Swaps in an antibody Fv against 2,4-dihydroxyhept-2-ene-1,7-dioic acid aldolase

The target was 2,4-dihydroxyhept-2-ene-1,7-dioic acid aldolase from Pseudomonadota.

Target sequence: MSLNATAHVPTDTPGRYIGRLCKHFAHKLPVSHDETSGRIEFDGGVCLLKAENQGLSLRVESAREETLERLKQVVASHFERFAWQEALQLDWQ

Starting Fv: VH: QVQLVQSGAEVKKPGASVKVSCKAFGYTFTNHEIHWVRQAPGQGLEWVGWINPDEGLTNYAQKFQGRVTMTRDTSISTAYMELSRLRSDDTAVYYCARFDLLQLSLDIWGQGTMVTVSS VL: DIQMTQSPSSVSASVGDRVTIACRASESIELNLNWYQQRPGKAPQLLIYAISKLQSGVPSRFSGSGSGTDFTLTINSLQPEDFATYYCQQSGSLRLTFGGGTKLEIK

Predicted structure:
Amino acid sequence: MSLNATAHVPTDTPGRYIGRLCKHFAHKLPVSHDETSGRIEFDGGVCLLKAENQGLSLRVESAREETLERLKQVVASHFERFAWQEALQLDWQ
Amino acid sequence: QVQLVQSGAEVKKPGASVKVSCKAFGYTFTNHEIHWVRQAPGQGLEWVGWINPDEGLTNYAQKFQGRVTMTRDTSISTAYMELSRLRSDDTAVYYCARFDLLQLSLDIWGQGTMVTVSS
Amino acid sequence: DIQMTQSPSSVSASVGDRVTIACRASESIELNLNWYQQRPGKAPQLLIYAISKLQSGVPSRFSGSGSGTDFTLTINSLQPEDFATYYCQQSGSLRLTFGGGTKLEIK
């Protein structure tokens, strides 16, 4: 049974963020992506990325609450660093 | 094996500029932010800013906006911090440190560069 | 910017003692709290990240705890090499900030 959290960020450039996030994790983690989707395999969980609904959708999944919380923090920190000049922030649901 | 090696000590007069270098060894330079942290004699650690070496994107502490410029040369795996309009209270050891993207922490530090600003 | 307040600013202790150092953030930083050790004349070194996770090579006598805004570094059974200055640091914001430091001195 898997716990999850989701976020959606309106942006004209969701593919750019998918590429940047996936590129930065690819040197340490299994990653696959194309122009509209991405998958990052963390220890104990996964982050899924998709260009949809005029923006970027993110989903993190884990079997453990502690791991889910850490995934939310790591993914949000890196996204917000790439997007800091646009002041975009992730709100996890 | 993984290390950051900084340029040597500098002595400057007030009003001058200083440029400190930080060369990375043992990892792919463009995969990690480089942060700069300074420490005045007998004082604590003060964050100056970061650079993303891949794209050159930077973020500076508000105190240093307008006086600090961080750059890099990816062909030699080297980051730079330039601080202008120096004053005596800029006297400090300046460290570069690598940001680990999974730990969200500064996991490798350079040896520090002493910058002395005096008349 | 998020302000980090560390206490005490210094503490005197003996080998074998248990020492506790507090760190408080001006707003919630969730899990984004790190601890560094700086020995005299040396660069800082990462001890603990994500509140409680030990960096590789750090002895198990070091532990971290806390949540949200209030955090604690604990050193059990103090050793001679532990006499140093300790800093907390937040990475919950793009602009990192450090606590003021706690100097741990031999009694």

All structures and binding effects here were computed, and none was measured.

1. The first swap was H:L101G in CDR-H3 (H: and L: mark the binder's heavy and light chains, target residues have no prefix, and numbering is sequential along each chain). The leucine had rested against H24, F25, H27 and H78, with a backbone hydrogen bond to H78. The modeled complex suggested tighter binding than the starting design, so this mutant became the baseline. Glycine kept the hydrogen bond but gave up the packing, and H:L102 lost contact with L29. Lost contacts hardly explain a gain, but glycine may have eased crowding or strain in the loop.

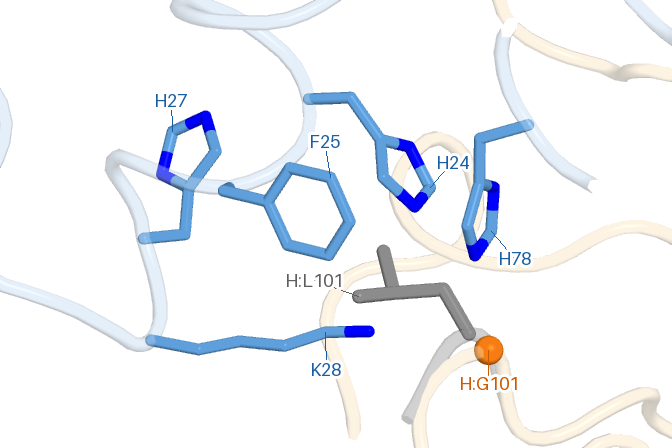
H:L101G beside H24, F25, H27, K28 and H78, with the old side chain gray, the new residue orange and target residues blue. Dashes in these pictures mark polar contacts in a single prediction; only those that persist from model to model count as bonds in the text.

2. H:L104D replaced a CDR-H3 leucine that lay against V74 and S77. This mutant's predicted binding was far weaker than the baseline's. No reliable pose emerged, probably because aspartate is costly to bury against a largely nonpolar patch of helix.

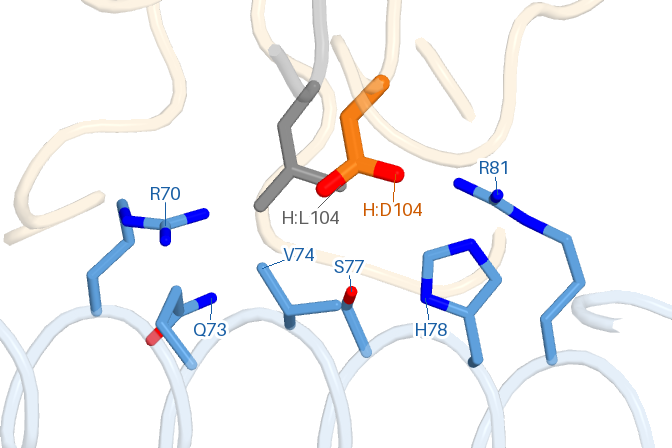
H:L104D with V74, S77 and nearby target residues.

3. Four swaps came together: H:H35D, H:N52E, L:N32S and L:L94E. H:H35 had grazed R81, H:N52 had grazed F82, and L:N32 had brushed R70 and Q73, while L:L94 sat against E80, R81 and W84. Computed binding afterward was weaker, and the set was dropped. H:D35 formed a salt bridge with R81, H:E52 formed one with R20, and L:S32 hydrogen-bonded to Q73, but L:E94 only skimmed the leucine's partners. Lost packing and an acid beside E80 may have outweighed the new bonds, though no swap can be singled out.

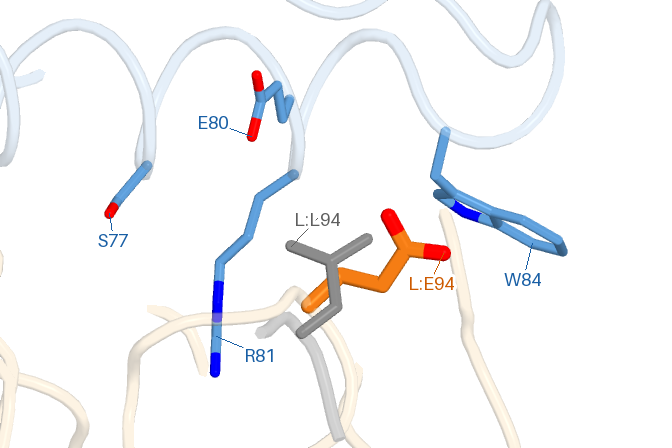
L:L94E with S77, E80, R81 and W84.

4. H:H35F changed only the CDR-H1 histidine at the fringe of R81. The modeling suggested much looser binding than the baseline, and the Fv could not be placed with confidence. So slight a contact does not explain that. This position usually faces the junction of the two antibody chains, where a polar group may help organize the site.

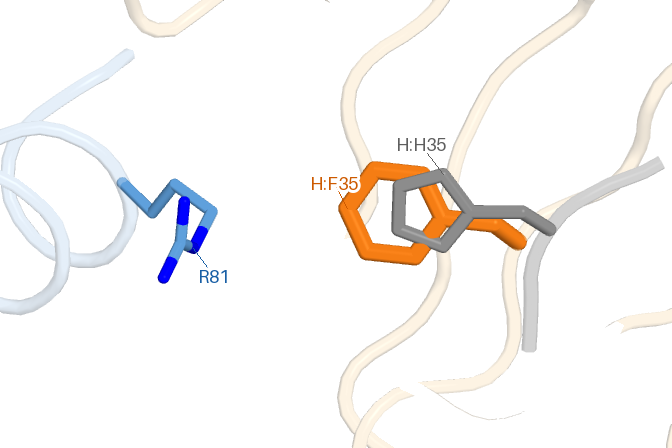
H:H35F next to R81.

5. L:Y49R replaced a framework tyrosine that just reached R70. For this mutant, predicted binding fell below the baseline's. The arginine found no lasting partner, the H:G101 bond to H78 disappeared, and H:L57 and H:N59 came away from Q85 and W84, respectively. A positive charge near R70 may have nudged the whole Fv.

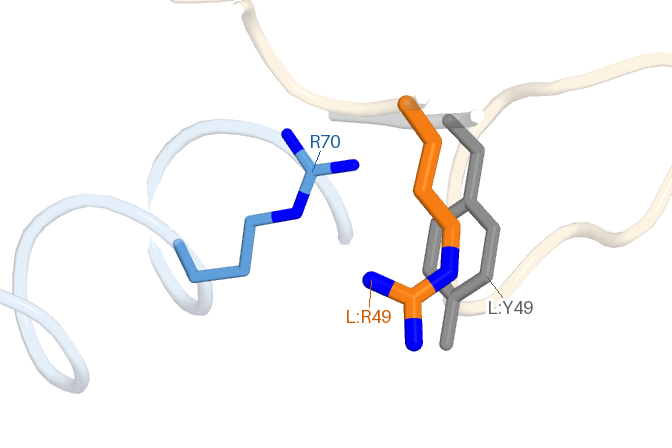
L:Y49R next to R70.

6. This mutant combined H:N31G, H:E55V, H:L102D and L:L31F. H:N31 had touched H27, H:E55 had formed a salt bridge with R20, and L:L31 had leaned on Q73. H:L102 had nestled among F25, K28 and F42, with a backbone hydrogen bond to R70. Binding after these swaps was predicted to be far weaker, with no dependable pose to inspect. An acid among aromatic rings and the removal of R20's charge partner were both plausible causes.

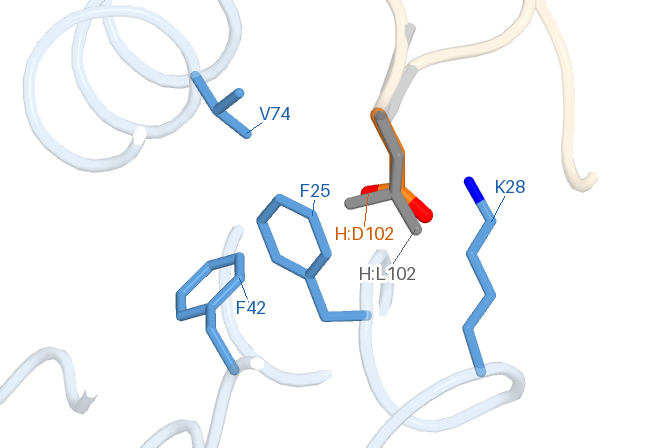
H:L102D, laid onto the earlier design's pose, with F25, K28, F42 and V74.

7. L:N32S was next tried alone, shortening the CDR-L1 asparagine that brushed R70 and Q73. The modeled complex pointed to tighter binding, and the swap joined the baseline. Serine hydrogen-bonded to Q73, L:E30 gave up its own bond to that residue, and L:L31 settled against R70. The shorter side chain probably let the loop fit the helix better. In mutant 3, the accompanying swaps had apparently masked this benefit.

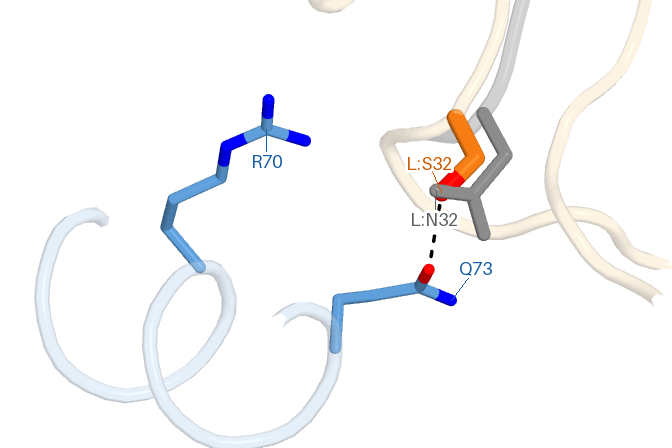
L:N32S with R70 and Q73.

8. H:N31H replaced the CDR-H1 asparagine lying against H27. This mutant's computed binding was about on par with the baseline's, and it was not kept. Histidine touched the same residue and added nothing, which suggested that either polar side chain could serve.

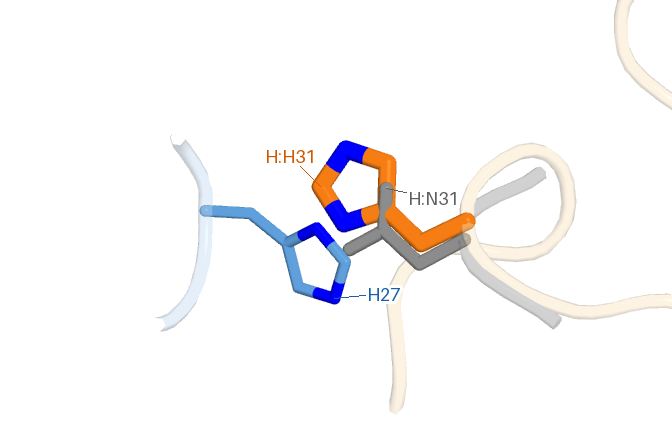
H:N31H next to H27.

9. H:N52M and H:L57F in CDR-H2 came with L:I29L and L:L31I in CDR-L1. H:N52 and L:I29 had lightly touched F82 and Q73, respectively, while H:L57 lay on W84 and Q85, and L:L31 on E69 and R70. Predicted binding afterward was far weaker. H:M52 met R81 and F82, H:F57 turned to R20 and F82, L:I31 met R70 and Q73, and L:L29 had no stable contact. W84 also lost its packing with H:W50 and its backbone bond with H:T58, and the H:G101 bond to H78 went too. The bulkier CDR-H2 may have gained F82 at the expense of W84, though the light-chain swaps could have contributed.

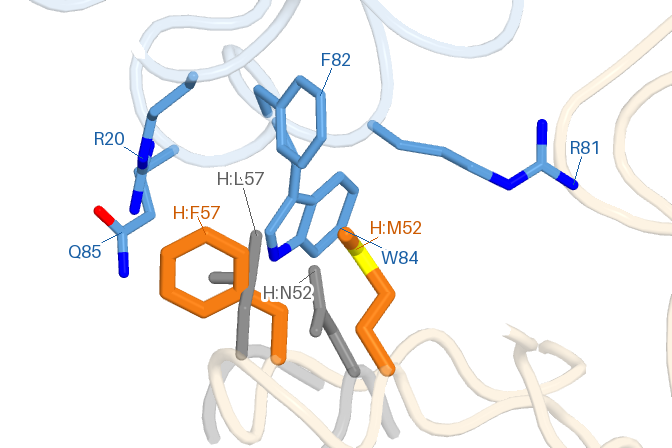
H:L57F and H:N52M with R20, R81, F82, W84 and Q85.

10. H:T58I changed a CDR-H2 threonine that made a backbone hydrogen bond to W84. The model suggested essentially unchanged binding, so the baseline stood. Isoleucine kept the bond, as expected if the side chain played little part in it. Neighboring H:L57 lost contact with W84 and Q85 at no evident cost.

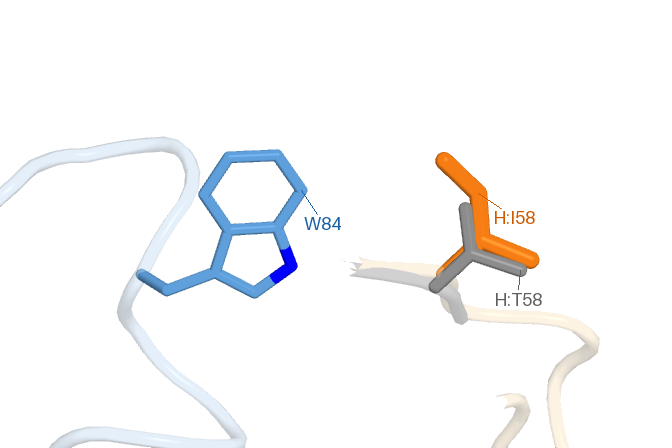
H:T58I next to W84.

11. H:D100E lengthened the CDR-H3 acid that formed a salt bridge with K28. This mutant was predicted to bind more strongly than the baseline and replaced it. Glutamate made the same bridge, so the contacts alone do not explain the gain. Its extra methylene may have let it reach the lysine with less strain.

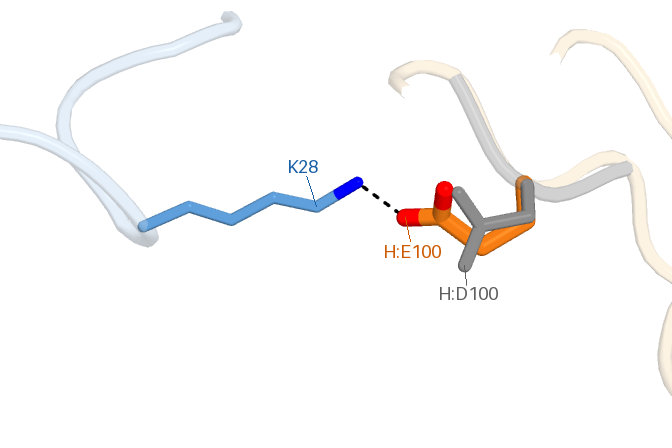
H:D100E next to K28.

12. H:W50E replaced the CDR-H2 tryptophan that lay against R81 and W84. Binding after the swap was computed to be weaker. Glutamate still touched R81 and formed a salt bridge with it, but lost W84, as did the backbone of H:T58. H:L57 left Q85, and L:E30 sat near the similarly charged E69. A new ion pair apparently could not replace a broad aromatic surface.

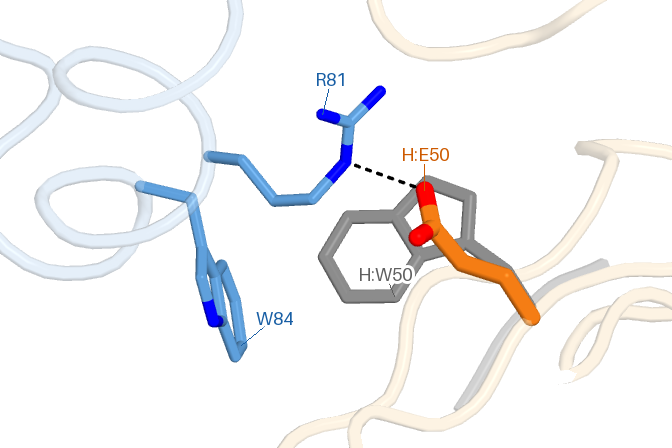
H:W50E with R81 and W84.

13. L:L94R changed the CDR-L3 leucine that spanned E80, R81 and W84. The modeled complex indicated far looser binding than the baseline. Arginine retained only W84, and L:E30 again lay close to E69. With E80 and R81 side by side, either charge at this position would meet a like charge, which may be why leucine suited it.

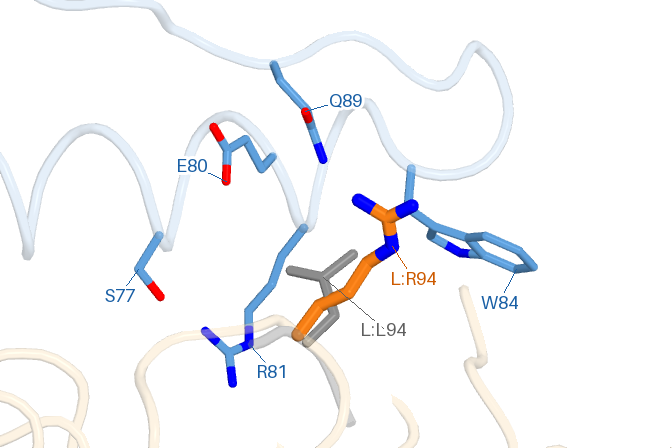
L:L94R with E80, R81, W84 and nearby target residues.

14. This mutant carried H:F29L, H:N31H, H:T58I and L:E30K. H:F29 had no regular target contact, H:N31 touched H27, H:T58 had its backbone bond to W84, and L:E30 grazed Q73. Its predicted binding was stronger than the baseline's, and all four swaps were carried forward. Contacts at those positions stayed the same, while H:E55 gained packing against F82. H:N31H and H:T58I had each been neutral on an earlier baseline, which hinted at the other two swaps or a combined effect. L:E30K may have relieved repulsion from E69, but it was never tested alone.

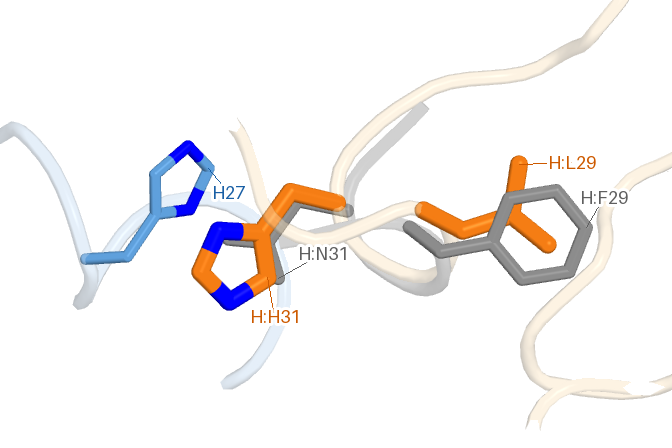
H:N31H and H:F29L with H27.

15. H:H31A, H:L104F, L:Y49N and L:L96K were made together. H:H31 had rested on H27 and H:L104 on Q73, V74 and S77, while L:Y49 just reached R70 and L:L96 just reached R81. Expected binding afterward was far weaker, and the model settled on no trustworthy pose. Phenylalanine may have been too large against the helix, or lysine may have repelled R81, but the causes could not be separated.

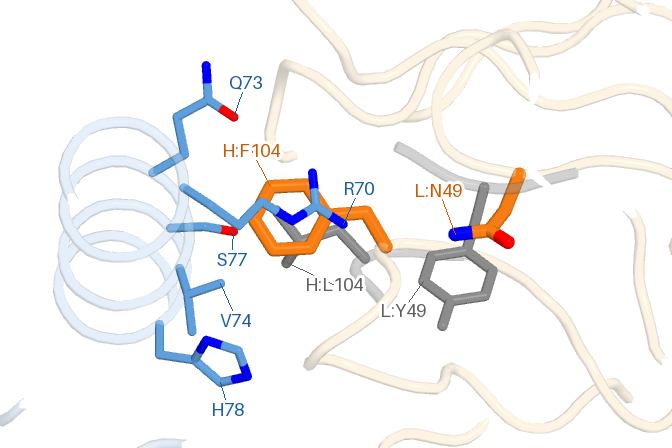
H:L104F and L:Y49N with R70, Q73, V74, S77 and H78.

16. H:E100L was combined with L:S32T, L:Y49R and L:L94F. In that order, the old residues had supplied the K28 salt bridge, a hydrogen bond to Q73, a glancing contact with R70, and packing across E80, R81 and W84. The modeled complex suggested much looser binding than the baseline. H:L100 and L:R49 had no persistent partners, L:T32 only brushed Q73, and L:F94 kept R81 and W84 without E80. H:L102 and H:Q103 lost their backbone bonds to R70, and H:L104 left S77. Several polar anchors failing together probably contributed, and L:Y49R had already been unfavorable alone.

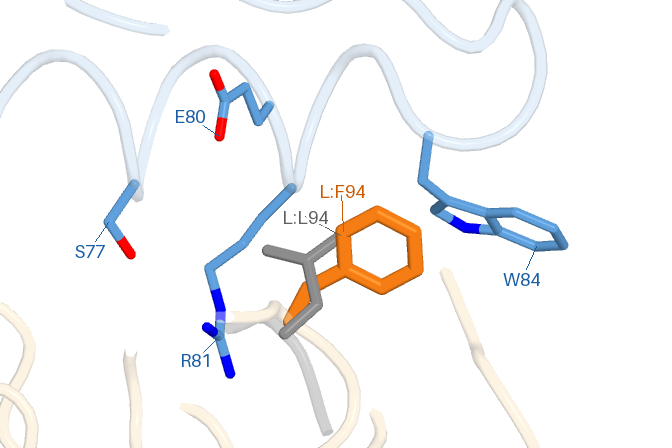
L:L94F with S77, E80, R81 and W84.

17. L:A50E replaced a CDR-L2 alanine at the edge of R70. For this mutant, computed binding roughly matched the baseline's, and the swap was not retained. Glutamate lay against R70 but also near the negatively charged E66. L:K53 came close to the positive R70, which lost its backbone bonds with H:L102 and H:Q103. The gain and the losses seemed to cancel.

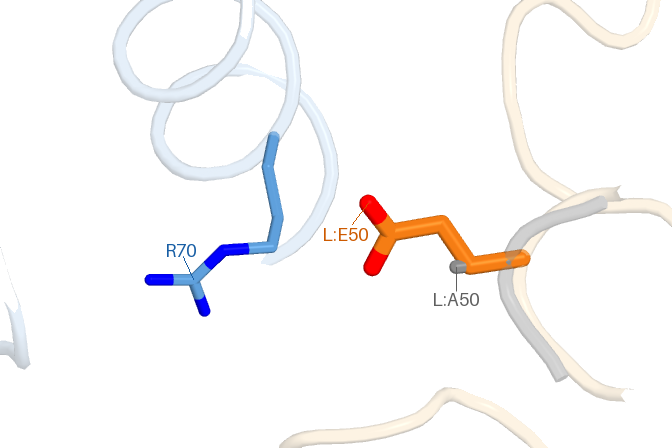
L:A50E next to R70.

18. This mutant combined H:H35Y, H:F99L, H:Q103Y and L:I29V. H:H35 had grazed R81, H:F99 had pressed against it, H:Q103 had a backbone bond to R70, and L:I29 had skimmed Q73. Binding after these swaps was predicted to be far weaker. H:Y35 hydrogen-bonded to R81, H:Y103 lay on R70, and backbone bonds linked L:V29 to Q73 and H:G101 to H78. However, H:L99 scarcely reached R81, H:E33 stopped packing against it, and the CDR-H3 backbone bonds to R70 disappeared. The new bonds apparently did not make up for disturbing the fit around both arginines.

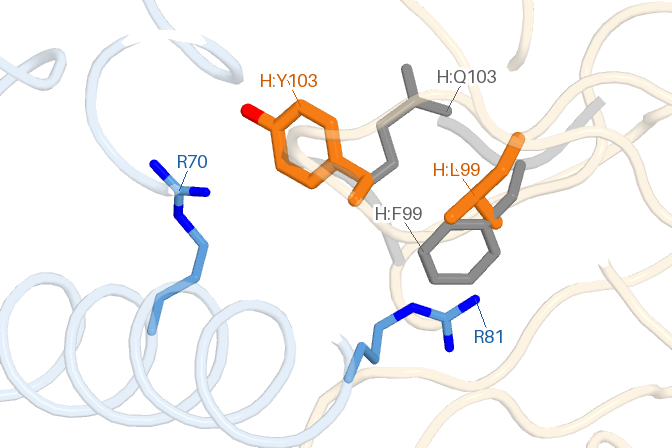
H:Q103Y and H:F99L with R70 and R81.

The best design overall was mutant 14, which carried H:F29L, H:N31H, H:T58I, H:D100E, H:L101G, L:E30K and L:N32S. Its predicted binding was far stronger than that of the starting design, and its interface was modeled with confidence.

Final Fv: VH: QVQLVQSGAEVKKPGASVKVSCKAFGYTLTHHEIHWVRQAPGQGLEWVGWINPDEGLINYAQKFQGRVTMTRDTSISTAYMELSRLRSDDTAVYYCARFEGLQLSLDIWGQGTMVTVSS VL: DIQMTQSPSSVSASVGDRVTIACRASESIKLSLNWYQQRPGKAPQLLIYAISKLQSGVPSRFSGSGSGTDFTLTINSLQPEDFATYYCQQSGSLRLTFGGGTKLEIK

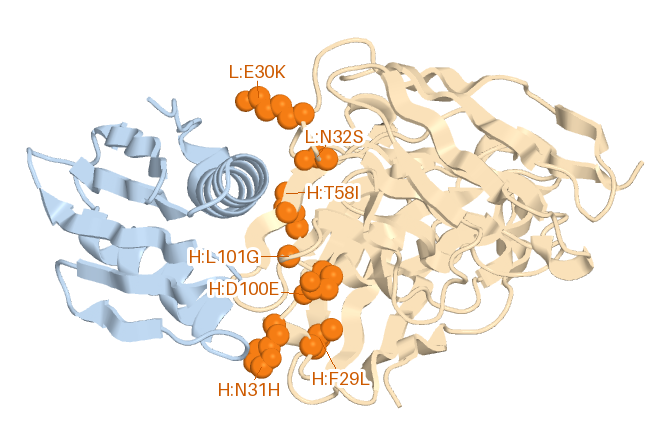
The whole final complex, with the target pale blue, the binder pale orange and side chains that differ from the start as orange spheres.

For this target, the predictions favored aromatic and aliphatic side chains around R81 and W84, supplied by H:W50, H:F99 and L:L94, with H:E33 pairing with the arginine's charge. They also favored acids opposite R20, K23 and K28, namely H:E55, H:D54 and H:E100, where glutamate did better than aspartate. H:E33 and H:D54 were never varied, so their roles rested on modeled contacts alone.

In CDR-H3, the preferred arrangement was a small H:G101, a nonpolar H:L102 against F25, L29 and F42, and a nonpolar H:L104 against V74 and S77, with backbone bonds from H:L102 and H:Q103 to R70. On the light chain, the small hydroxyl side chain of L:S32 suited Q73. H:H31 and H:I58 occupied more tolerant positions.

The predictions argued against putting charges in place of H:W50, H:L104 or L:L94, phenylalanine in place of H:H35, or arginine in place of L:Y49. Mutants that gained a salt bridge or hydrogen bond while giving up packing around R81 or W84 were consistently predicted to bind more weakly.